The starting design was an antibody Fv, with heavy (HC) and light (LC) chains, set against a hypervirulence-associated TUDOR domain-containing protein from leotiomyceta, or possibly one domain of it.

Target sequence: MPLVVPGLQSNDGGKTSEWMNKLVGKKIGNTSDETTFAKTDLPEQHRVVKPGDMTTMDHNPNRLNVHTSEDGTVEKVTHG

Starting design: VH: QVQLVQSGAEVKKPGASVKVSCKASGYTFTDHAMHWVRQAPGQGLEYMGWINPENGKPNYAQKFQGRVTMTRDTSISTVYMEVRRLRSDDTAVYYCATQGGLFDVWGQGTLVTVSS VL: DIVMTQSPSSLSASVGDRVTITCRASQNIDFYLHWYQHEPGKAPKLLIYAADNLAGGVTSRFSGSGSGTDFTLTISTLQPEDFATYYCLQRYRSPNTFGGGTKVDIK

Predicted structure:
Amino acid sequence: MPLVVPGLQSNDGGKTSEWMNKLVGKKIGNTSDETTFAKTDLPEQHRVVKPGDMTTMDHNPNRLNVHTSEDGTVEKVTHG
Amino acid sequence: QVQLVQSGAEVKKPGASVKVSCKASGYTFTDHAMHWVRQAPGQGLEYMGWINPENGKPNYAQKFQGRVTMTRDTSISTVYMEVRRLRSDDTAVYYCATQGGLFDVWGQGTLVTVSS
Amino acid sequence: DIVMTQSPSSLSASVGDRVTITCRASQNIDFYLHWYQHEPGKAPKLLIYAADNLAGGVTSRFSGSGSGTDFTLTISTLQPEDFATYYCLQRYRSPNTFGGGTKVDIK
Repeated sequence: MPLVVPGLQSNDGGKTSEWMNKLVGKKIGNTSDETTFAKTDLPEQHRVVKPGDMTTMDHNPNRLNVHTSEDGTVEKVTHG
Repeated sequence: QVQLVQSGAEVKKPGASVKVSCKASGYTFTDHAMHWVRQAPGQGLEYMGWINPENGKPNYAQKFQGRVTMTRDTSISTVYMEVRRLRSDDTAVYYCATQGGLFDVWGQGTLVTVSS
Repeated sequence: DIVMTQSPSSLSASVGDRVTITCRASQNIDFYLHWYQHEPGKAPKLLIYAADNLAGGVTSRFSGSGSGTDFTLTISTLQPEDFATYYCLQRYRSPNTFGGGTKVDIK
């Protein structure tokens, strides 16, 4: 049961869950493979967020937030 | 498919050094950090640090700063972890691992025994 | 370093019991908390990532909850294969740190 997305109000038609399945455990890089996801394949409205980053005060329900650890591994995604 | 294979067990004397290898296969080696974790007998898991295999830059836990060196050889998809000035309390099983939600793979472990 | 305090350090339980293990971080780590199962002679196995997400191939008897500083791992119906030591790990700030572990033994 790999898919529950805490903290997101997931009436987004499952988009957050789809992106979790695509991204979690991978690194954002130049190409896509089993362990890396190409940055150019992310939605135009996205941001990569590291632990402790200050984010903007705006809320954009279409923006994909890609949360990484310090080593660059995707831990979680949200929309907002 | 994704595999981390470590070098074999080592027996060392206090004051010596040990270098453990970890060979990766089944993914693009330079795309993921390689982490090192150890467990001494009767103790919990202890995080040692990680290396970025693309540029070779390590990040060590403070306890190991100055005694541990992590390096890599991208031509053979291998990371090395060396502990110098060994003490008896460095006796442990040493693991390499990738760490991530859906990509969390561990080597089989390498027992290093330090005895006088 | 962020200190991870696990409770209890050990427990005895019977097959079929519900088991709850807690982990407290010395500072906010958001959701950057992972749970591992470790059996002697084997490599650690990831159970839960990012506080409450089940890792691939892991039975749904395991669940995680919490955020910020307080986190819980729950085993809903303990099975014989679940007798192991469990560790939390934070990946919020370098160096990553493990909790002290919780050994789950047969009663």

Numbering runs sequentially along each chain, not by an antibody scheme. All structures and outcomes here were computed, and none was measured experimentally.

The HC lay over target loops: HC His32 met target Thr35, while HC Ala33, His35 and Trp50 gathered around target Asp71. The LC covered neighbouring strands, with LC Tyr32 against target Thr68 and Ser69, and LC Arg91 forming salt bridges to target Asp71 and Glu75.

In the first trial, HC p.Ala33Ser/p.Gly100Ala was predicted to improve binding. In CDR-H1, alanine had merely rested against target Asp71, whereas serine hydrogen-bonded to it, as suits a hydroxyl beside a carboxylate. HC Ala100 in CDR-H3, like the glycine before it, only grazed the target. Serine seemed the likelier contributor, although neither replacement was tested alone. Both were carried forward in the current lead.

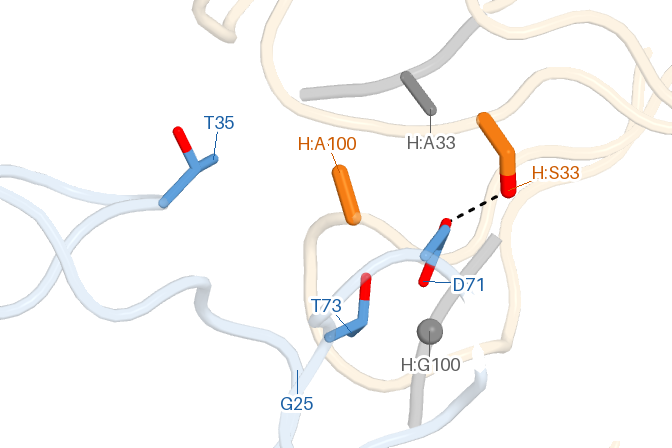
HC p.Ala33Ser/p.Gly100Ala, with old side chains in gray, new ones in orange, and target Gly25, Thr35, Asp71 and Thr73 in blue. Each close-up shows one of several predicted models, with close polar atoms joined by dashes; a bond that most other predictions lack is treated as absent in the text.

Under HC p.Asp31Leu/p.Phe103Tyr, modelled binding was essentially unaffected. Leucine in CDR-H1 kept the backbone hydrogen bond to target Lys27 and traded a hydrogen bond with target Thr36 for packing. Tyrosine in CDR-H3 gave up the phenylalanine's contacts with target Val24 and Gly25, perhaps offset by new packing from its loop neighbours. The current lead stood.

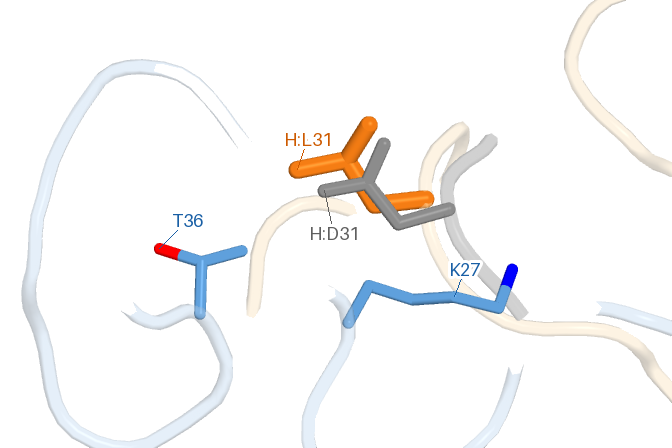
HC p.Asp31Leu with target Lys27 and Thr36.

For LC p.Phe31Ile/p.Asp52Glu, the predicted change in binding was a large decrease, and the pair was dropped. The CDR-L1 phenylalanine had lain against target His67 and Lys76, while the CDR-L2 aspartate hardly reached the target. Losing the ring may have mattered, but the variant could not be placed reliably enough to tell.

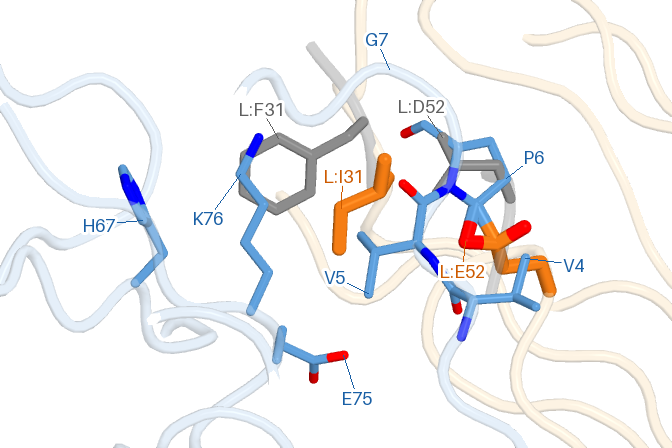
LC p.Phe31Ile/p.Asp52Glu with target Val4 to Gly7, His67, Glu75 and Lys76.

The binder carrying LC p.Asn53Tyr outperformed the current lead in predicted binding. This CDR-L2 asparagine had only brushed Met20 in a target helix. Tyrosine packed against target Val5, Leu8, Met20 and Val24 and hydrogen-bonded to target Asn21. Its large ring probably covered a hydrophobic patch that the short amide could not. The replacement was kept.

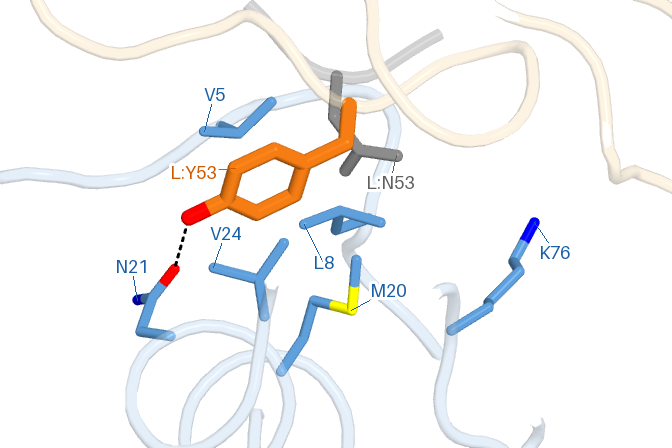
LC p.Asn53Tyr with target Val5, Leu8, Met20, Asn21, Val24 and Lys76.

Against the target, HC p.Tyr27Trp / LC p.Tyr53Asn was computed to perform worse than the current lead and was set aside. Either ring at HC 27, in CDR-H1, only skimmed target Thr35. Restoring the LC asparagine removed the hydrophobic packing and hydrogen bond just gained, which the previous trial made the more plausible cause.

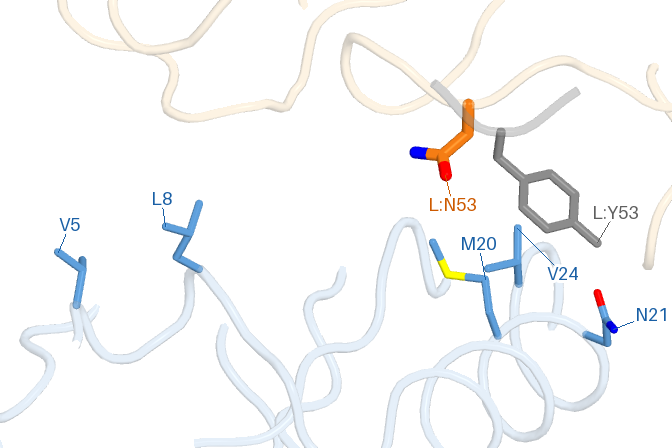
LC p.Tyr53Asn with target Val5, Leu8, Met20, Asn21 and Val24.

With HC p.Ser33Gly / LC p.Ser94Leu, binding was expected to be far poorer. Glycine lost the serine's hold on target Asp71. Leucine in CDR-L3 kept a backbone hydrogen bond to target Glu70, but its side chain could only pack there. Each replacement took a hydroxyl from the same acidic target loop, so either could have contributed. Neither was kept.

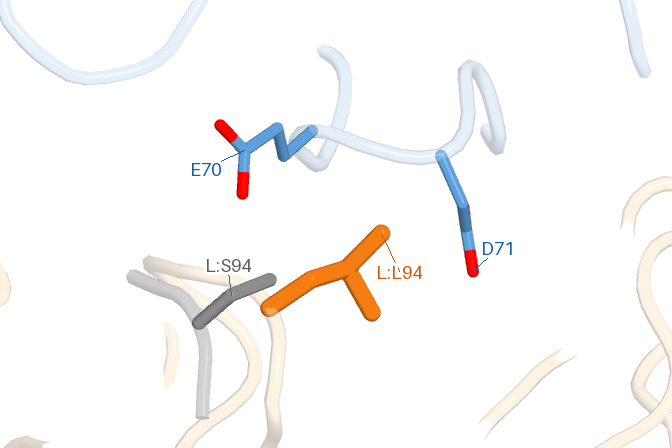
LC p.Ser94Leu with target Glu70 and Asp71.

Under HC p.Ala100Ser / LC p.Tyr32Phe, the modelled interaction was strongly disfavoured, and the current lead stayed. Serine touched target Thr35 just as alanine had. Phenylalanine in CDR-L1 preserved the ring's packing against target Pro51, Thr68, Ser69 and Glu75 but lost the hydrogen bond to the Thr68 backbone. That suggested an anchoring role for the tyrosine hydroxyl, though a cost from the serine could not be excluded.

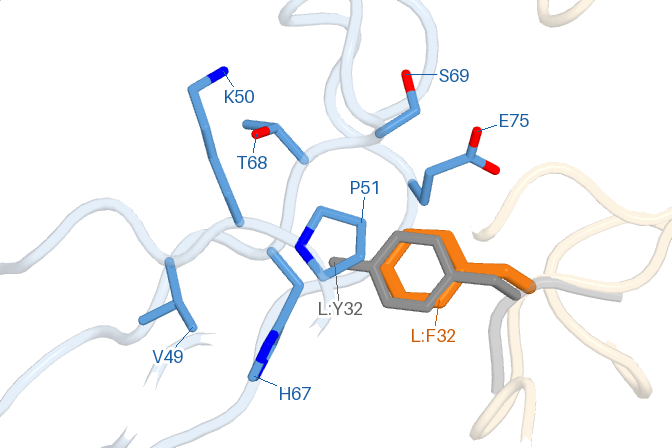
LC p.Tyr32Phe with target Pro51, Thr68, Ser69, Glu75 and their neighbours.

For HC p.Phe29Val / LC p.His34Arg, the prediction was an increase in binding. Neither residue at HC 29, in CDR-H1, made lasting target contact. In CDR-L1, arginine turned a hydrogen bond with target Glu75 into a salt bridge, placing a full positive charge beside the acid. This plausibly outweighed the hydrogen bonds lost by LC Tyr49 and Tyr53, although valine might have helped indirectly. Both replacements entered the current lead.

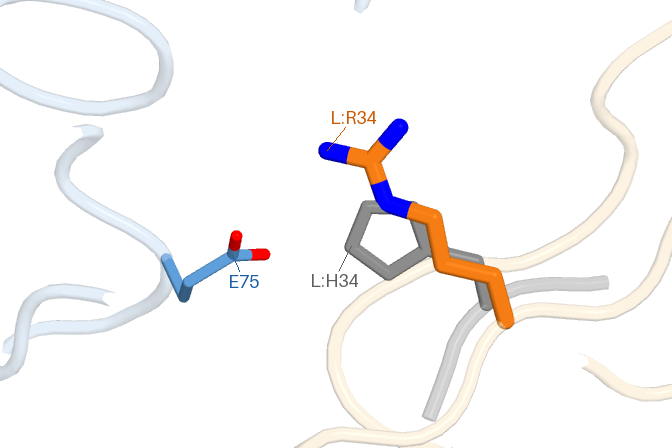
LC p.His34Arg with target Glu75.

The binder carrying HC p.Pro53Asp / LC p.Asn96Gln fell short of the current lead in predicted binding and was not retained. Aspartate gave CDR-H2 a new salt bridge to target Lys27, while LC 96 in CDR-L3 remained out of steady contact. However, HC His32 and Ser33 lost hydrogen bonds to target Thr35 and Asp71, respectively. The new charge pair may have come at the expense of neighbouring geometry.

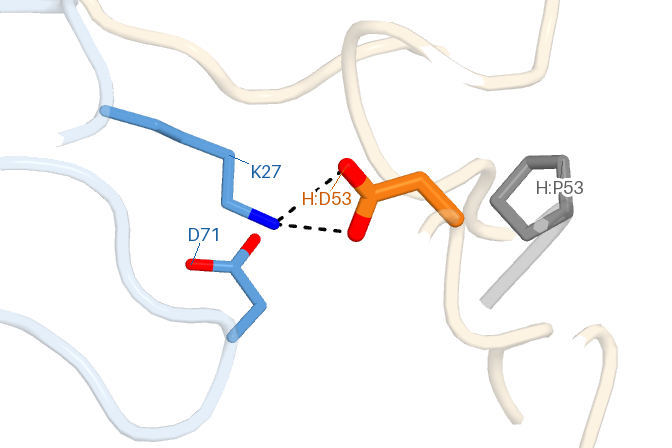
HC p.Pro53Asp with target Lys27 and Asp71.

Against the target, HC p.His32Tyr/p.Asn52Arg was predicted to perform far worse than the current lead. The CDR-H1 histidine had hydrogen-bonded to both the backbone and side chain of target Thr35, whereas tyrosine only leaned on it. Arginine in CDR-H2, like asparagine, found no steady partner. The missing bonds offered the simplest explanation, and the pair was discarded.

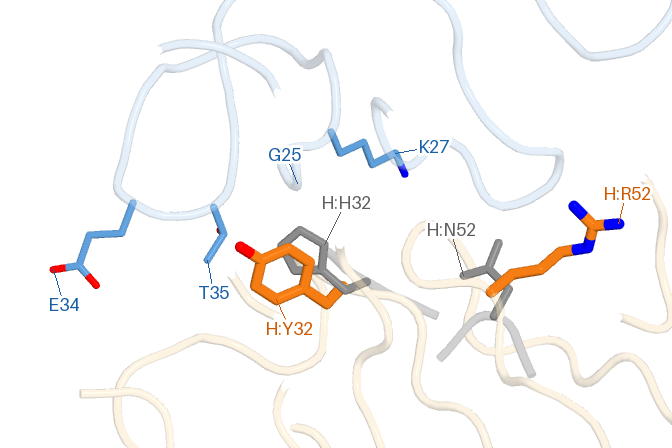
HC p.His32Tyr/p.Asn52Arg with target Gly25, Lys27, Glu34 and Thr35.

With LC p.Leu54Met, binding was expected to be comparable. Neither hydrophobic side chain at this CDR-L2 position engaged the target, and the loss of packing between LC Tyr32 and target Ser69 apparently mattered little. The current lead was unchanged.

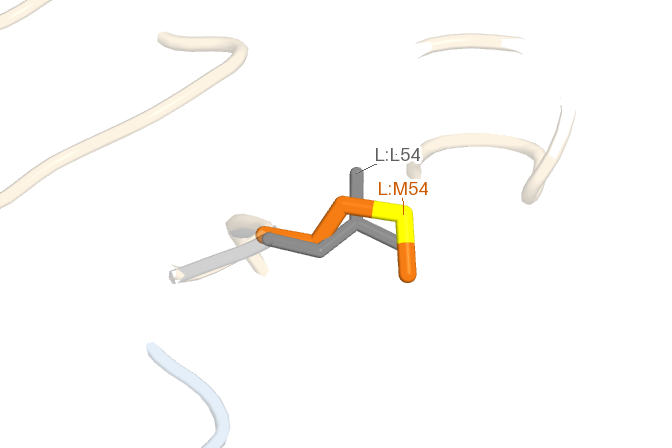
LC p.Leu54Met, with no target residue near enough to be drawn.

Under HC p.His32Tyr alone, the modelled interaction was strongly disfavoured. The hydrogen bonds to target Thr35 vanished again, the binder shifted, and HC Gln99 left target Gly25 and Thr73. This trial isolated the replacement as sufficient for a large predicted loss. Presumably the longer phenol could not reproduce the geometry of the imidazole nitrogens, and histidine stayed.

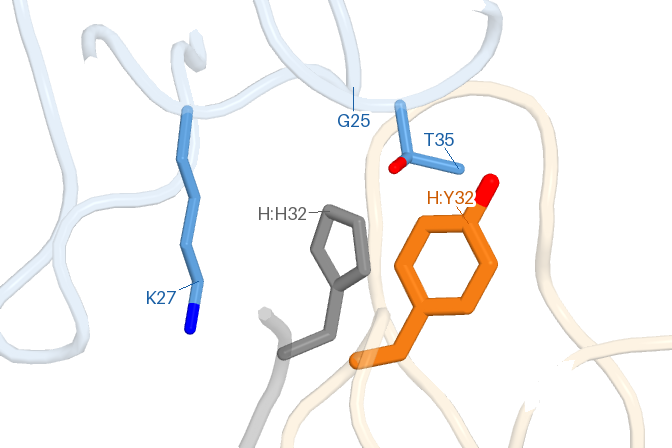
HC p.His32Tyr with target Gly25, Lys27 and Thr35.

For HC p.His32Tyr/p.Pro53Asp, the computed change in binding was a decrease. Tyrosine again lacked the bonds to target Thr35, the binder moved, and HC His35 lost its bond to target Asp71. The aspartate's salt bridge to target Lys27 may have softened the loss seen with tyrosine alone, but the current lead remained ahead.

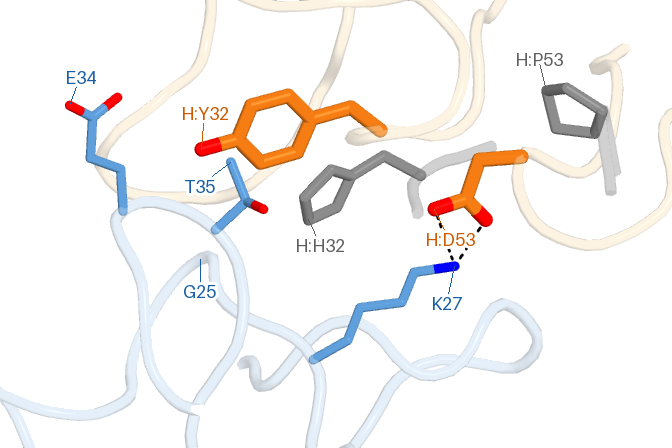
HC p.His32Tyr/p.Pro53Asp with target Gly25, Lys27, Glu34 and Thr35.

The binder carrying HC p.Asp31Leu / LC p.Ala50Thr underperformed the current lead in predicted binding and was dropped. Leucine removed a negative charge near target Asp33 and still touched target Thr36. Threonine in CDR-L2 reached target Glu75 as well as Lys76, while LC Arg91 and Tyr53 lost their packing on those residues. Since leucine had been tolerated in an earlier pairing, crowding by the branched threonine was a reasonable, unproven explanation.

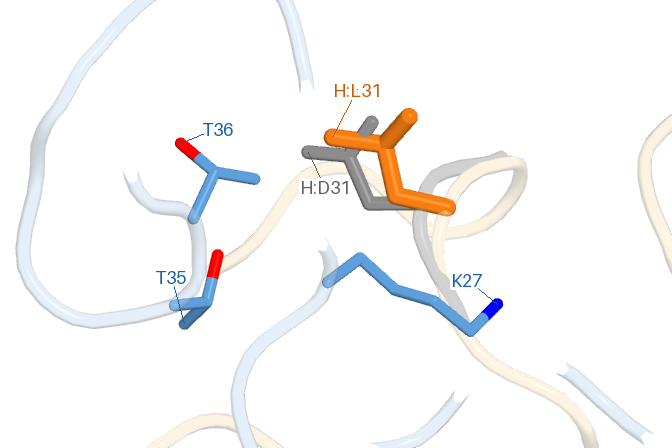
HC p.Asp31Leu with target Lys27, Thr35 and Thr36.

Against the target, HC p.Asp31Asn was predicted to perform on par with the current lead, which was retained. The neutral amide preserved packing on target Thr36 and removed the like-charge approach to target Asp33. That repulsion therefore seemed to have cost little.

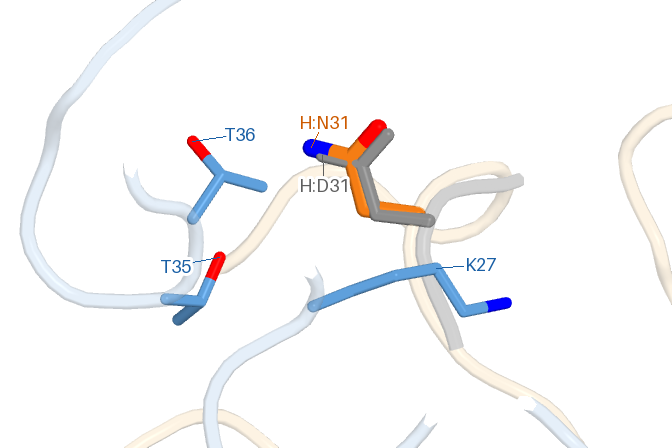
HC p.Asp31Asn with target Lys27, Thr35 and Thr36.

With HC p.His32Arg/p.His35Tyr, both in CDR-H1, binding was expected to be poorer. Tyrosine maintained a hydrogen bond to target Asp71. Arginine stretched to target Lys27 and hydrogen-bonded to target Thr73, but forfeited the histidine's bonds to target Thr35, and the binder shifted. The added reach apparently did not compensate, and neither replacement was adopted.

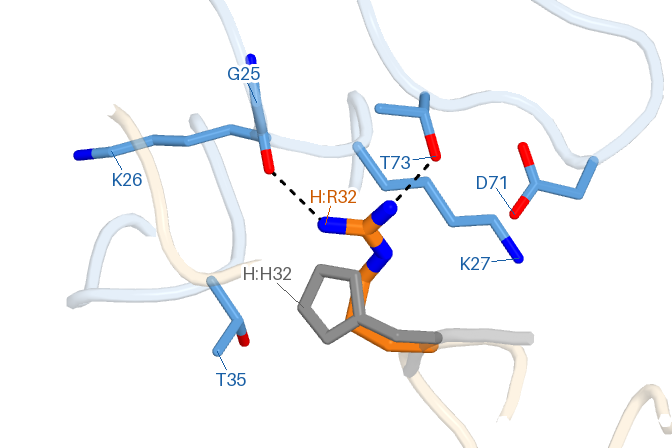
HC p.His32Arg with target Gly25 to Lys27, Thr35, Asp71 and Thr73.

Under HC p.Trp50Leu/p.Leu102Ile, modelled binding was about the same, leaving the current lead in place. Leucine in CDR-H2 lost the tryptophan's contact with target Asp71, as HC His35 and LC Arg91 lost their bonds to it. Isoleucine in CDR-H3, like leucine, scarcely met target Val24. The contacts did not explain why these losses were tolerated.

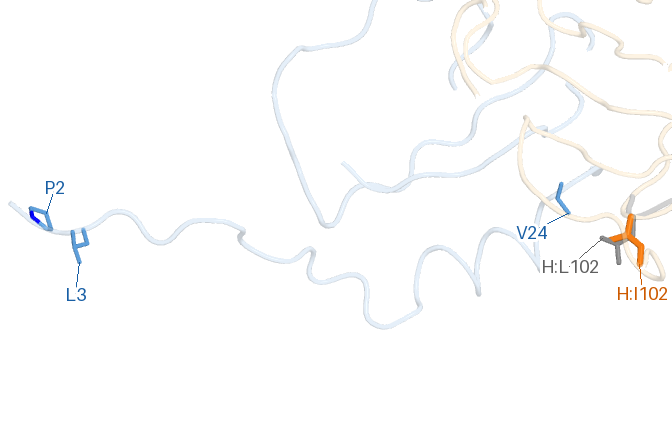
HC p.Leu102Ile with target Pro2, Leu3 and Val24.

The best design overall thus carried HC p.Phe29Val/p.Ala33Ser/p.Gly100Ala and LC p.His34Arg/p.Asn53Tyr. It was predicted to bind far better than the starting design, with a confidently modelled interface.

Final design: VH: QVQLVQSGAEVKKPGASVKVSCKASGYTVTDHSMHWVRQAPGQGLEYMGWINPENGKPNYAQKFQGRVTMTRDTSISTVYMEVRRLRSDDTAVYYCATQAGLFDVWGQGTLVTVSS VL: DIVMTQSPSSLSASVGDRVTITCRASQNIDFYLRWYQHEPGKAPKLLIYAADYLAGGVTSRFSGSGSGTDFTLTISTLQPEDFATYYCLQRYRSPNTFGGGTKVDIK

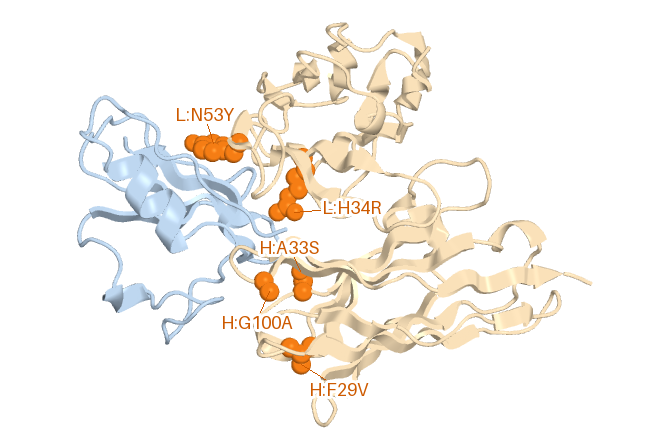
The whole final complex, with the target in pale blue, the binder in pale orange, and side chains that differ from the start as orange spheres.

Taken together, the predictions favoured hydrogen-bond donors and positive charges facing the target's acids: small hydroxyls at HC 33 and LC 94 for target Asp71 and Glu70, and arginine at LC 34, alongside LC Arg91, for target Glu75. They also favoured keeping phenylalanine at LC 31 and tyrosine at LC 32 over the target strands. All these preferences were inferred from paired replacements. The firmest evidence, from single replacements, supported tyrosine at LC 53 beside target Met20 and histidine at HC 32 bonded to target Thr35.

The predictions argued against tyrosine or arginine at HC 32 and, less directly, against removing interface hydroxyls or enlarging LC Ala50. Neutralising HC Asp31 brought no predicted gain, and a new salt bridge from HC 53 was not enough in variants that lost the CDR-H1 hydrogen bonds described above to target Thr35 and Asp71.